# Substitutions in a minibinder against a redoxin domain-containing protein

The target is a redoxin domain-containing protein from Dikarya.

Target sequence: MAQHSFPVPTNIPAPVDDGGAKHLKGNDIPAVQLPSTSGEKVDLSTLPGLNIIFLYPRTAAPGETVPDEWNSIPGARGCTPQACSFRDASDDILSNGVEKIFGVSTQGTAYQQELRERTRLPYHMLSDEKLDLVKAMRLPTMEWEVKTLIKRMALAVQDGKVVHVWYPVFPPDRNAGDVLQWLKTR

Starting binder sequence: GITLREYLEQKREEYLAKVKDEKRRAQIRKQFEEYLEAYLAQGPDEDNYSEEEGDEIAEQLILMAAFP

This is the structural model for those sequences.
Amino acid sequence: MAQHSFPVPTNIPAPVDDGGAKHLKGNDIPAVQLPSTSGEKVDLSTLPGLNIIFLYPRTAAPGETVPDEWNSIPGARGCTPQACSFRDASDDILSNGVEKIFGVSTQGTAYQQELRERTRLPYHMLSDEKLDLVKAMRLPTMEWEVKTLIKRMALAVQDGKVVHVWYPVFPPDRNAGDVLQWLKTR
Amino acid sequence: GITLREYLEQKREEYLAKVKDEKRRAQIRKQFEEYLEAYLAQGPDEDNYSEEEGDEIAEQLILMAAFP
């Protein structure tokens, strides 16, 4: 497969850094069990080595018409480009000392499994549908249609400790490249 | 041969032919146009691409347009 970059449209509204993630770096991930698309539950606090976690608001389901209003919310649009950028960079990320890559959102595992299959993601997704991780880490969130969604970000987690934070993430399609650059320059 | 833009537009219409809801077709077409313009602004070679390469690009643009 030829390497292609798929930038998001130039006019999508950029998020503003609200400071919602400034408390994360240097802290241990709390012990929280998250359902995984692997069929198991994953506790991020127990994972050995360096792991990359990207977090995103939500993706649409097949056949769902997304209101135009979604495209106007700063930072909301672009979950598919973000996930696919990690797919396309995954071999490089893993070869730079990363044990696993995970995507995290508050959507249920069935939603995430459909996304994973449709986009051919080579990594698993973790569901914080119960908001256990959100509450325990005080993650930055937004409200949409009475749902709590995680704002777009990424974490580098070393033996259960957050060692780097990307927040806000913009544009979404560059997140994996920024992670890879950090891996190569650390 | 046809340009990469023309090829991608053809693939868009092939996909949209399978989408029965008129409102959803219009939404996907609008979003595909946005991603197509962002992709083409990078200046790919419009006249030098393989069919496999064009199919891979089209698939990705459809994913981003249909599932924003």

All structures and outcomes here are computed predictions, untested by experiment.

## Phenylalanine in place of Met64

In the starting design, our first reference, binder Met64 rests against target Phe6 and Pro81. Consider phenylalanine here. Does it raise, lower, or preserve binding?

Result: It lowers predicted binding, so methionine stays. The ring keeps those contacts and adds target Thr80 and Cys84, while binder Gln60 loses touch with Cys84. Despite touching more, phenylalanine may be too bulky here.

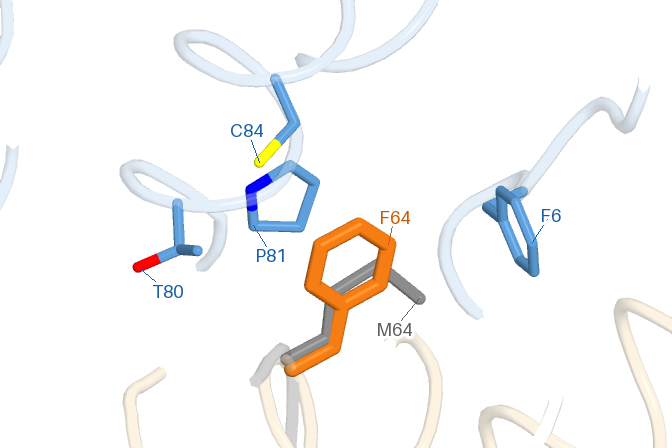
Phenylalanine (orange) in place of Met64 (gray), with target Phe6, Thr80, Pro81 and Cys84 (blue). In every panel, a dashed line is a polar contact in that particular model; the description keeps to bonds found in a majority of the models.

## Arginine in place of Glu59

Binder Glu59 forms a salt bridge with target Arg120. If we substitute arginine, do we lose affinity?

Result: Yes, predicted affinity falls, and glutamate stays. Arginine hydrogen-bonds to the backbone of target Arg118 but lies against the likewise positive Arg120. Repulsion probably outweighs the gains, including a new bridge from binder Glu56 to target Arg120.

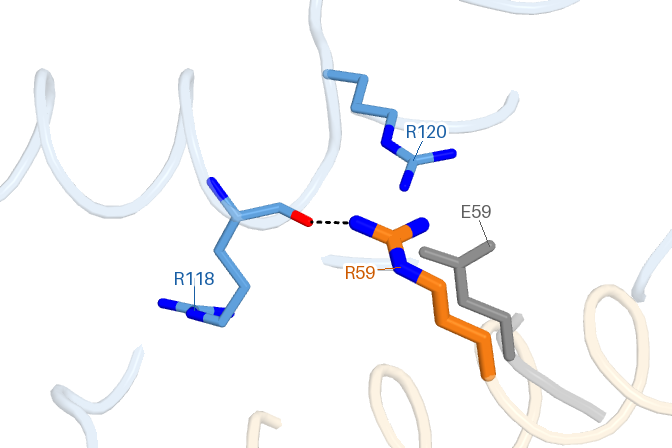
Arginine in place of Glu59, with target Arg118 and Arg120.

## Tyrosine in place of Ile57

Binder Ile57, in helix 3, sits against target His4 and Phe6. Is a tyrosine variant affinity-enhancing, affinity-reducing, or neutral?

Result: Strongly affinity-reducing in the prediction, so the reference stands. Tyrosine touches only Phe6, and binder Tyr39 and Glu53 lose their hydrogen bonds to target His4. The larger ring probably dislodges that histidine.

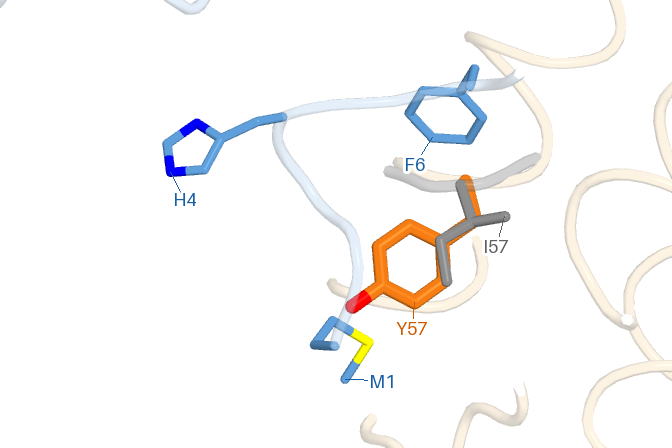
Tyrosine in place of Ile57, with target Met1, His4 and Phe6.

## Asparagine in place of Gln31

Binder Gln31, in helix 2, hydrogen-bonds to target Asn71. Consider the shorter asparagine. Does it raise, lower, or preserve binding?

Result: It raises predicted binding, and this variant becomes the reference. Asparagine only grazes target Asn71 and Arg77, while binder Lys23 gains contact with target Thr65. These contacts do not clearly explain the improvement.

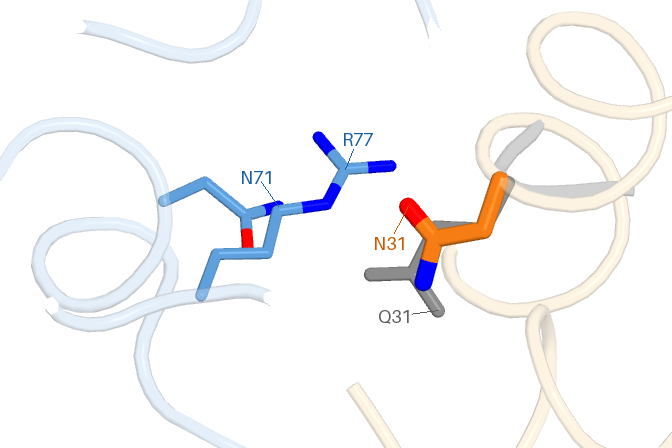
Asparagine in place of Gln31, with target Asn71 and Arg77.

## Leucine in place of Met64

Binder Met64, in helix 3, contacts target Phe6 and Pro81. If we substitute leucine, do we lose affinity?

Result: No, predicted affinity is roughly kept, and the reference is unchanged. Leucine retains those contacts and adds target Thr80. Its similar size and hydrophobicity probably let it fill the same space.

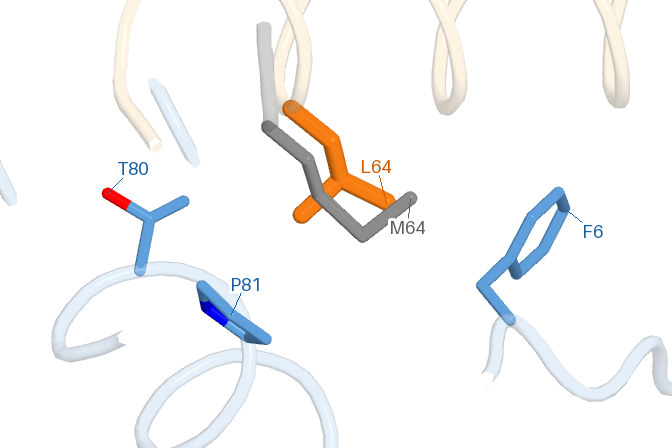
Leucine in place of Met64, with target Phe6, Thr80 and Pro81.

## Glycine in place of Pro68

Pro68, at the binder's C-terminus, leans on target Val66. Is a glycine variant affinity-enhancing, affinity-reducing, or neutral?

Result: Affinity-enhancing, as modelled, and Gly68 joins Asn31 in the reference. Its backbone hydrogen-bonds to the backbones of target Gly78, Cys79 and Thr80, while binder Phe67 switches its backbone bond from target Thr80 to Ala60. Removing proline's ring probably frees the terminus to settle against the start of a target helix.

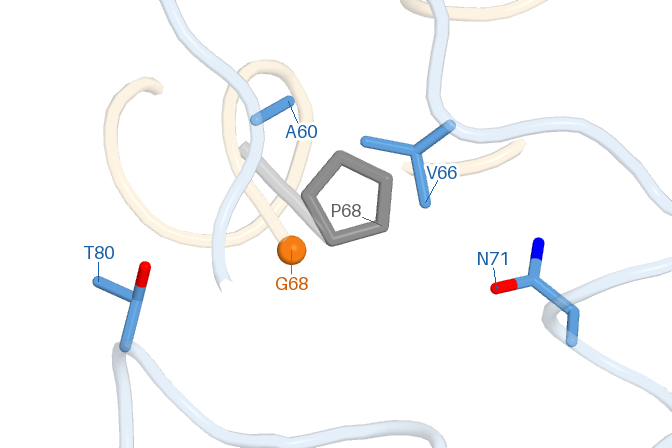
Glycine in place of Pro68, with target Ala60, Val66, Asn71 and Thr80.

## Phenylalanine in place of Tyr35

Binder Tyr35, in helix 2, nestles against target Val8, Pro9 and Pro81. Consider phenylalanine, which lacks the hydroxyl. Does it raise, lower, or preserve binding?

Result: It roughly preserves predicted binding, and the reference keeps tyrosine. Phenylalanine meets the same nonpolar residues, suggesting that the ring does most of the work.

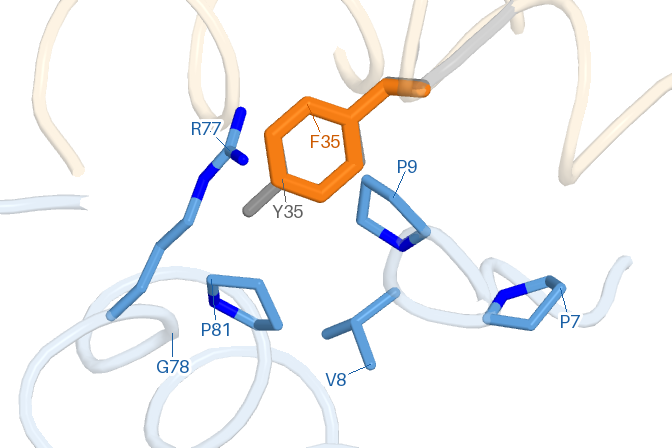
Phenylalanine in place of Tyr35, with target Val8, Pro9 and Pro81.

## Glutamine in place of Phe67

Binder Phe67 ends helix 3, touching target Ala61, Pro62 and Arg118 and sharing a backbone hydrogen bond with target Ala60. If we substitute glutamine, do we lose affinity?

Result: Yes, predicted affinity falls sharply, so phenylalanine stays. Glutamine touches and hydrogen-bonds to Ala60 alone, and binder Gly68 loses its bond to target Cys79. The ring's broad surface probably anchors this end of the binder.

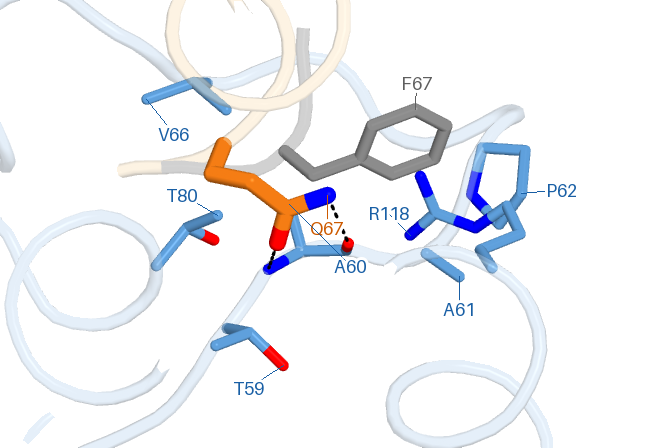
Glutamine in place of Phe67, with target Ala60, Ala61, Pro62 and Arg118.

## Glutamine in place of Leu61

Binder Leu61, in helix 3, lies against target Phe6. Is a glutamine variant affinity-enhancing, affinity-reducing, or neutral?

Result: About neutral in the prediction, and leucine stays. Glutamine only brushes Phe6. The weakened contact may matter little because several other binder residues surround that ring.

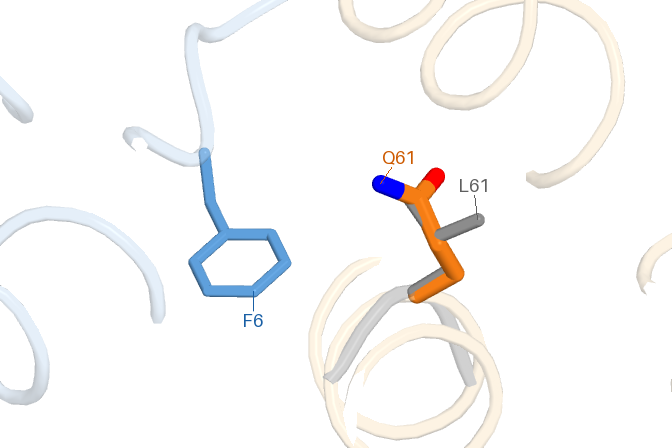
Glutamine in place of Leu61, with target Phe6.

## Leucine in place of Gln42

Binder Gln42, in helix 2, touches target Ser5 and Pro7 and hydrogen-bonds to the serine's side chain and backbone. Consider leucine. Does it raise, lower, or preserve binding?

Result: Computed binding is about the same, and the reference stands. Leucine keeps the packing without the hydrogen bonds, which may add little because water can supply alternatives.

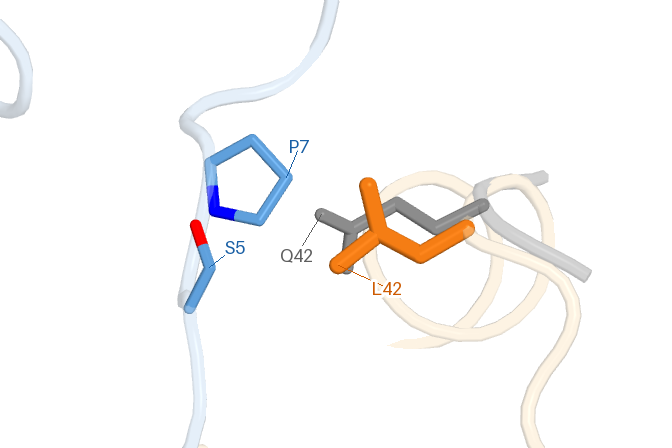
Leucine in place of Gln42, with target Ser5 and Pro7.

## Serine in place of Leu63

Binder Leu63, in helix 3, rests on target Arg118 and Thr119. If we substitute serine, do we lose affinity?

Result: No, predicted affinity holds about level, and leucine remains. Serine gives up the packing but hydrogen-bonds to Arg118, which may compensate.

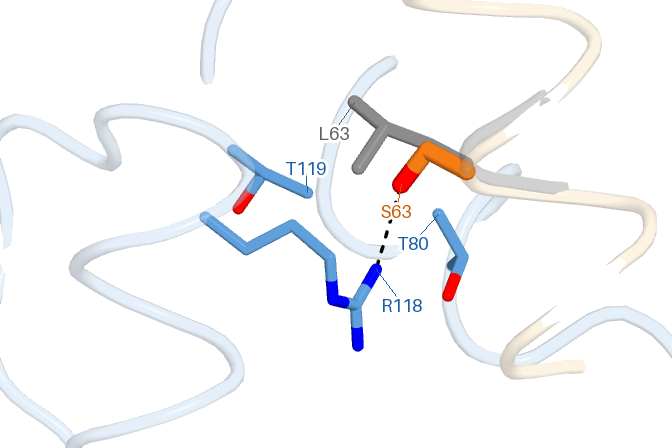
Serine in place of Leu63, with target Thr80, Arg118 and Thr119.

## Histidine in place of Met64

Binder Met64 makes nonpolar contact with target Phe6 and Pro81. Is a histidine variant affinity-enhancing, affinity-reducing, or neutral?

Result: About neutral, as computed, so methionine stays. Like leucine, histidine touches target Phe6, Thr80 and Pro81. Histidine, leucine and phenylalanine all cost binder Gln60 its contact with target Cys84, so that loss alone cannot explain phenylalanine's penalty. Bulk is the likelier cause.

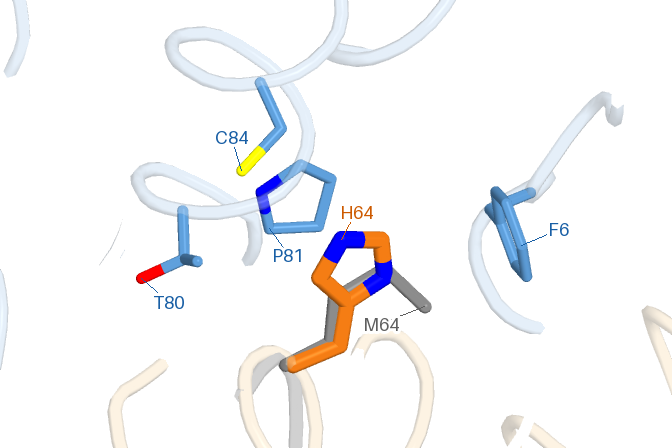
Histidine in place of Met64, with target Phe6, Thr80, Pro81 and Cys84.

## Alanine in place of Glu34

Binder Glu34, in helix 2, touches target Pro9 and forms a salt bridge with target Arg77. Consider alanine. Does it raise, lower, or preserve binding?

Result: It greatly lowers predicted binding, and glutamate stays. Alanine still reaches Pro9 and no other contacts change, which points to the missing salt bridge as the cause.

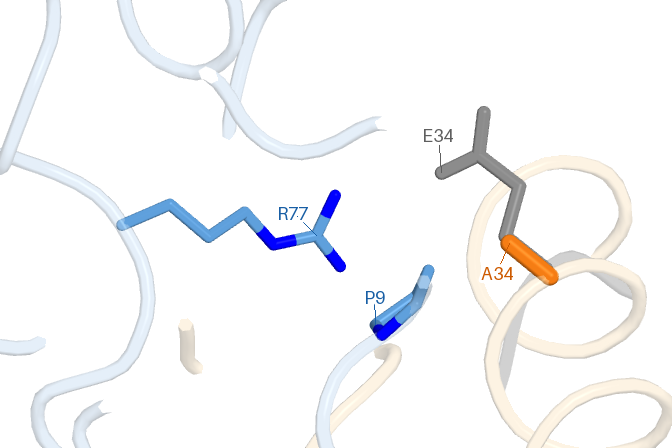
Alanine in place of Glu34, with target Pro9 and Arg77.

## Isoleucine in place of Gln60

Binder Gln60, in helix 3, contacts target Phe6 and Cys84 and hydrogen-bonds to target Arg87. If we substitute isoleucine, do we lose affinity?

Result: Yes, modelled affinity drops steeply, and the reference stands. Isoleucine retains only the Phe6 contact. Shorter, branched and nonpolar, it probably suffers from lacking both glutamine's reach and its hydrogen-bonding amide.

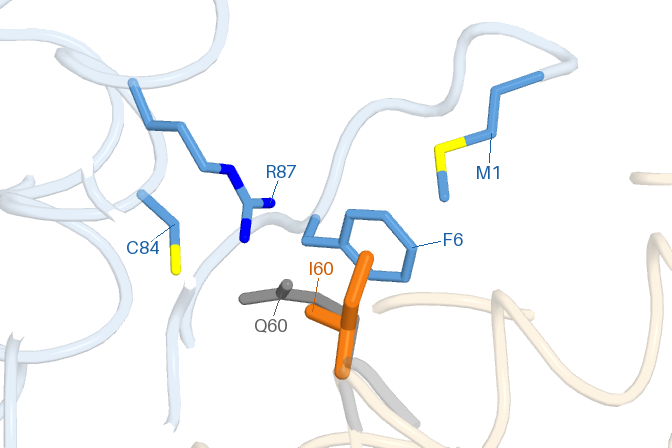
Isoleucine in place of Gln60, with target Phe6, Cys84 and Arg87.

## Asparagine in place of Glu56

Binder Glu56, in helix 3, makes glancing contact with target Met1. Is an asparagine variant affinity-enhancing, affinity-reducing, or neutral?

Result: Predicted to be about neutral, so glutamate remains. Asparagine has no stable target partner. Binder Tyr39 and Glu53 lose their hydrogen bonds to target His4, but packing around it persists. This suggests that lost packing mattered more than lost bonds with tyrosine in place of Ile57.

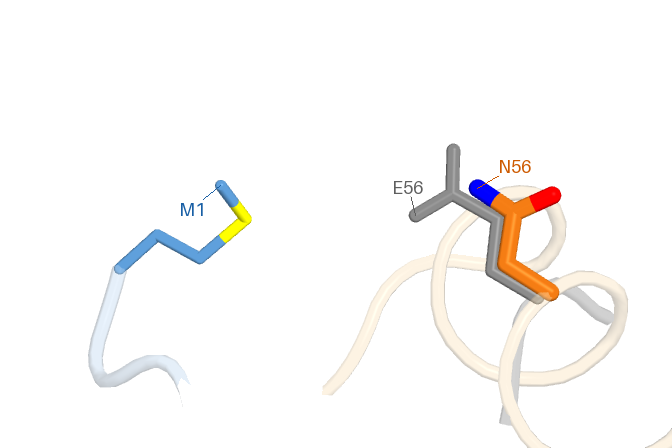
Asparagine in place of Glu56, with target Met1.

## Methionine in place of Gln60

Binder Gln60 lies along target Phe6 and Cys84 while hydrogen-bonding to target Arg87. Consider methionine. Does it raise, lower, or preserve binding?

Result: It lowers predicted binding, though less than isoleucine does, and glutamine stays. Methionine touches Phe6 and Cys84 but makes no bond to Arg87, suggesting that both reach and polarity count. Binder Tyr35 also loses contact with target Val8 and Pro81, which may contribute.

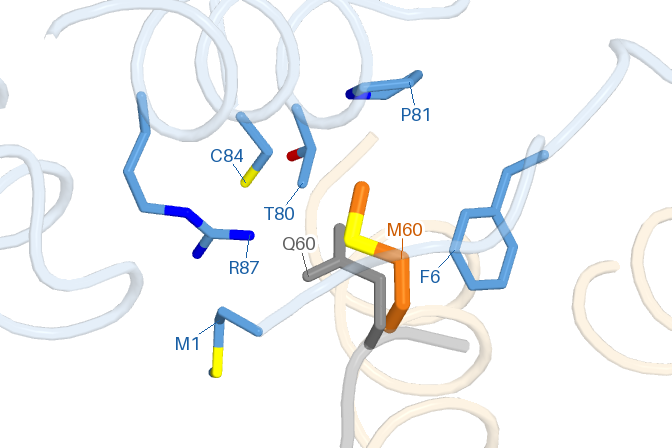
Methionine in place of Gln60, with target Phe6, Pro81, Cys84 and Arg87.

## Asparagine in place of Gln31 with glycine in place of Pro68

The best design carries these two substitutions. It is predicted to be far better than the start, with a confidently modelled interface. In this complex, binder Asn31 hydrogen-bonds to target Asn71 and the backbone of target Val66, bonds not seen with that substitution alone.

Final binder sequence: GITLREYLEQKREEYLAKVKDEKRRAQIRKNFEEYLEAYLAQGPDEDNYSEEEGDEIAEQLILMAAFG

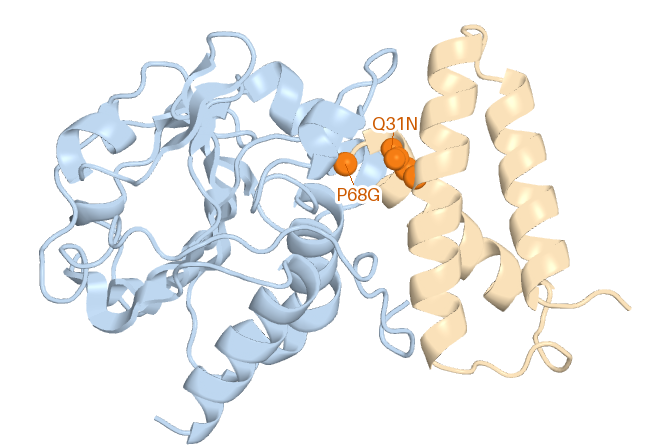
The whole final complex, with the target pale blue, the binder pale orange and the substituted positions as orange spheres.

## What this target wants from a binder

The predictions favor four anchoring side chains on the binder: an acid at 34 for target Arg77, a compact hydrophobic residue at 57 for target His4 and Phe6, glutamine at 60 for target Cys84 and Arg87, and an aromatic ring at 67 for target Ala61, Pro62 and Arg118. They also favor asparagine at 31, glutamate at 59 opposite target Arg120, and glycine at 68, whose backbone meets target Gly78 through Thr80.

Binder positions 35, 42, 56, 61 and 63 each tolerate the one substitution tried, and 64 accepts medium-sized side chains of differing polarity. The predictions argue against large rings at 57 and 64, positive charge at 59, nonpolar replacements at 60, and removing the acid at 34 or the ring at 67.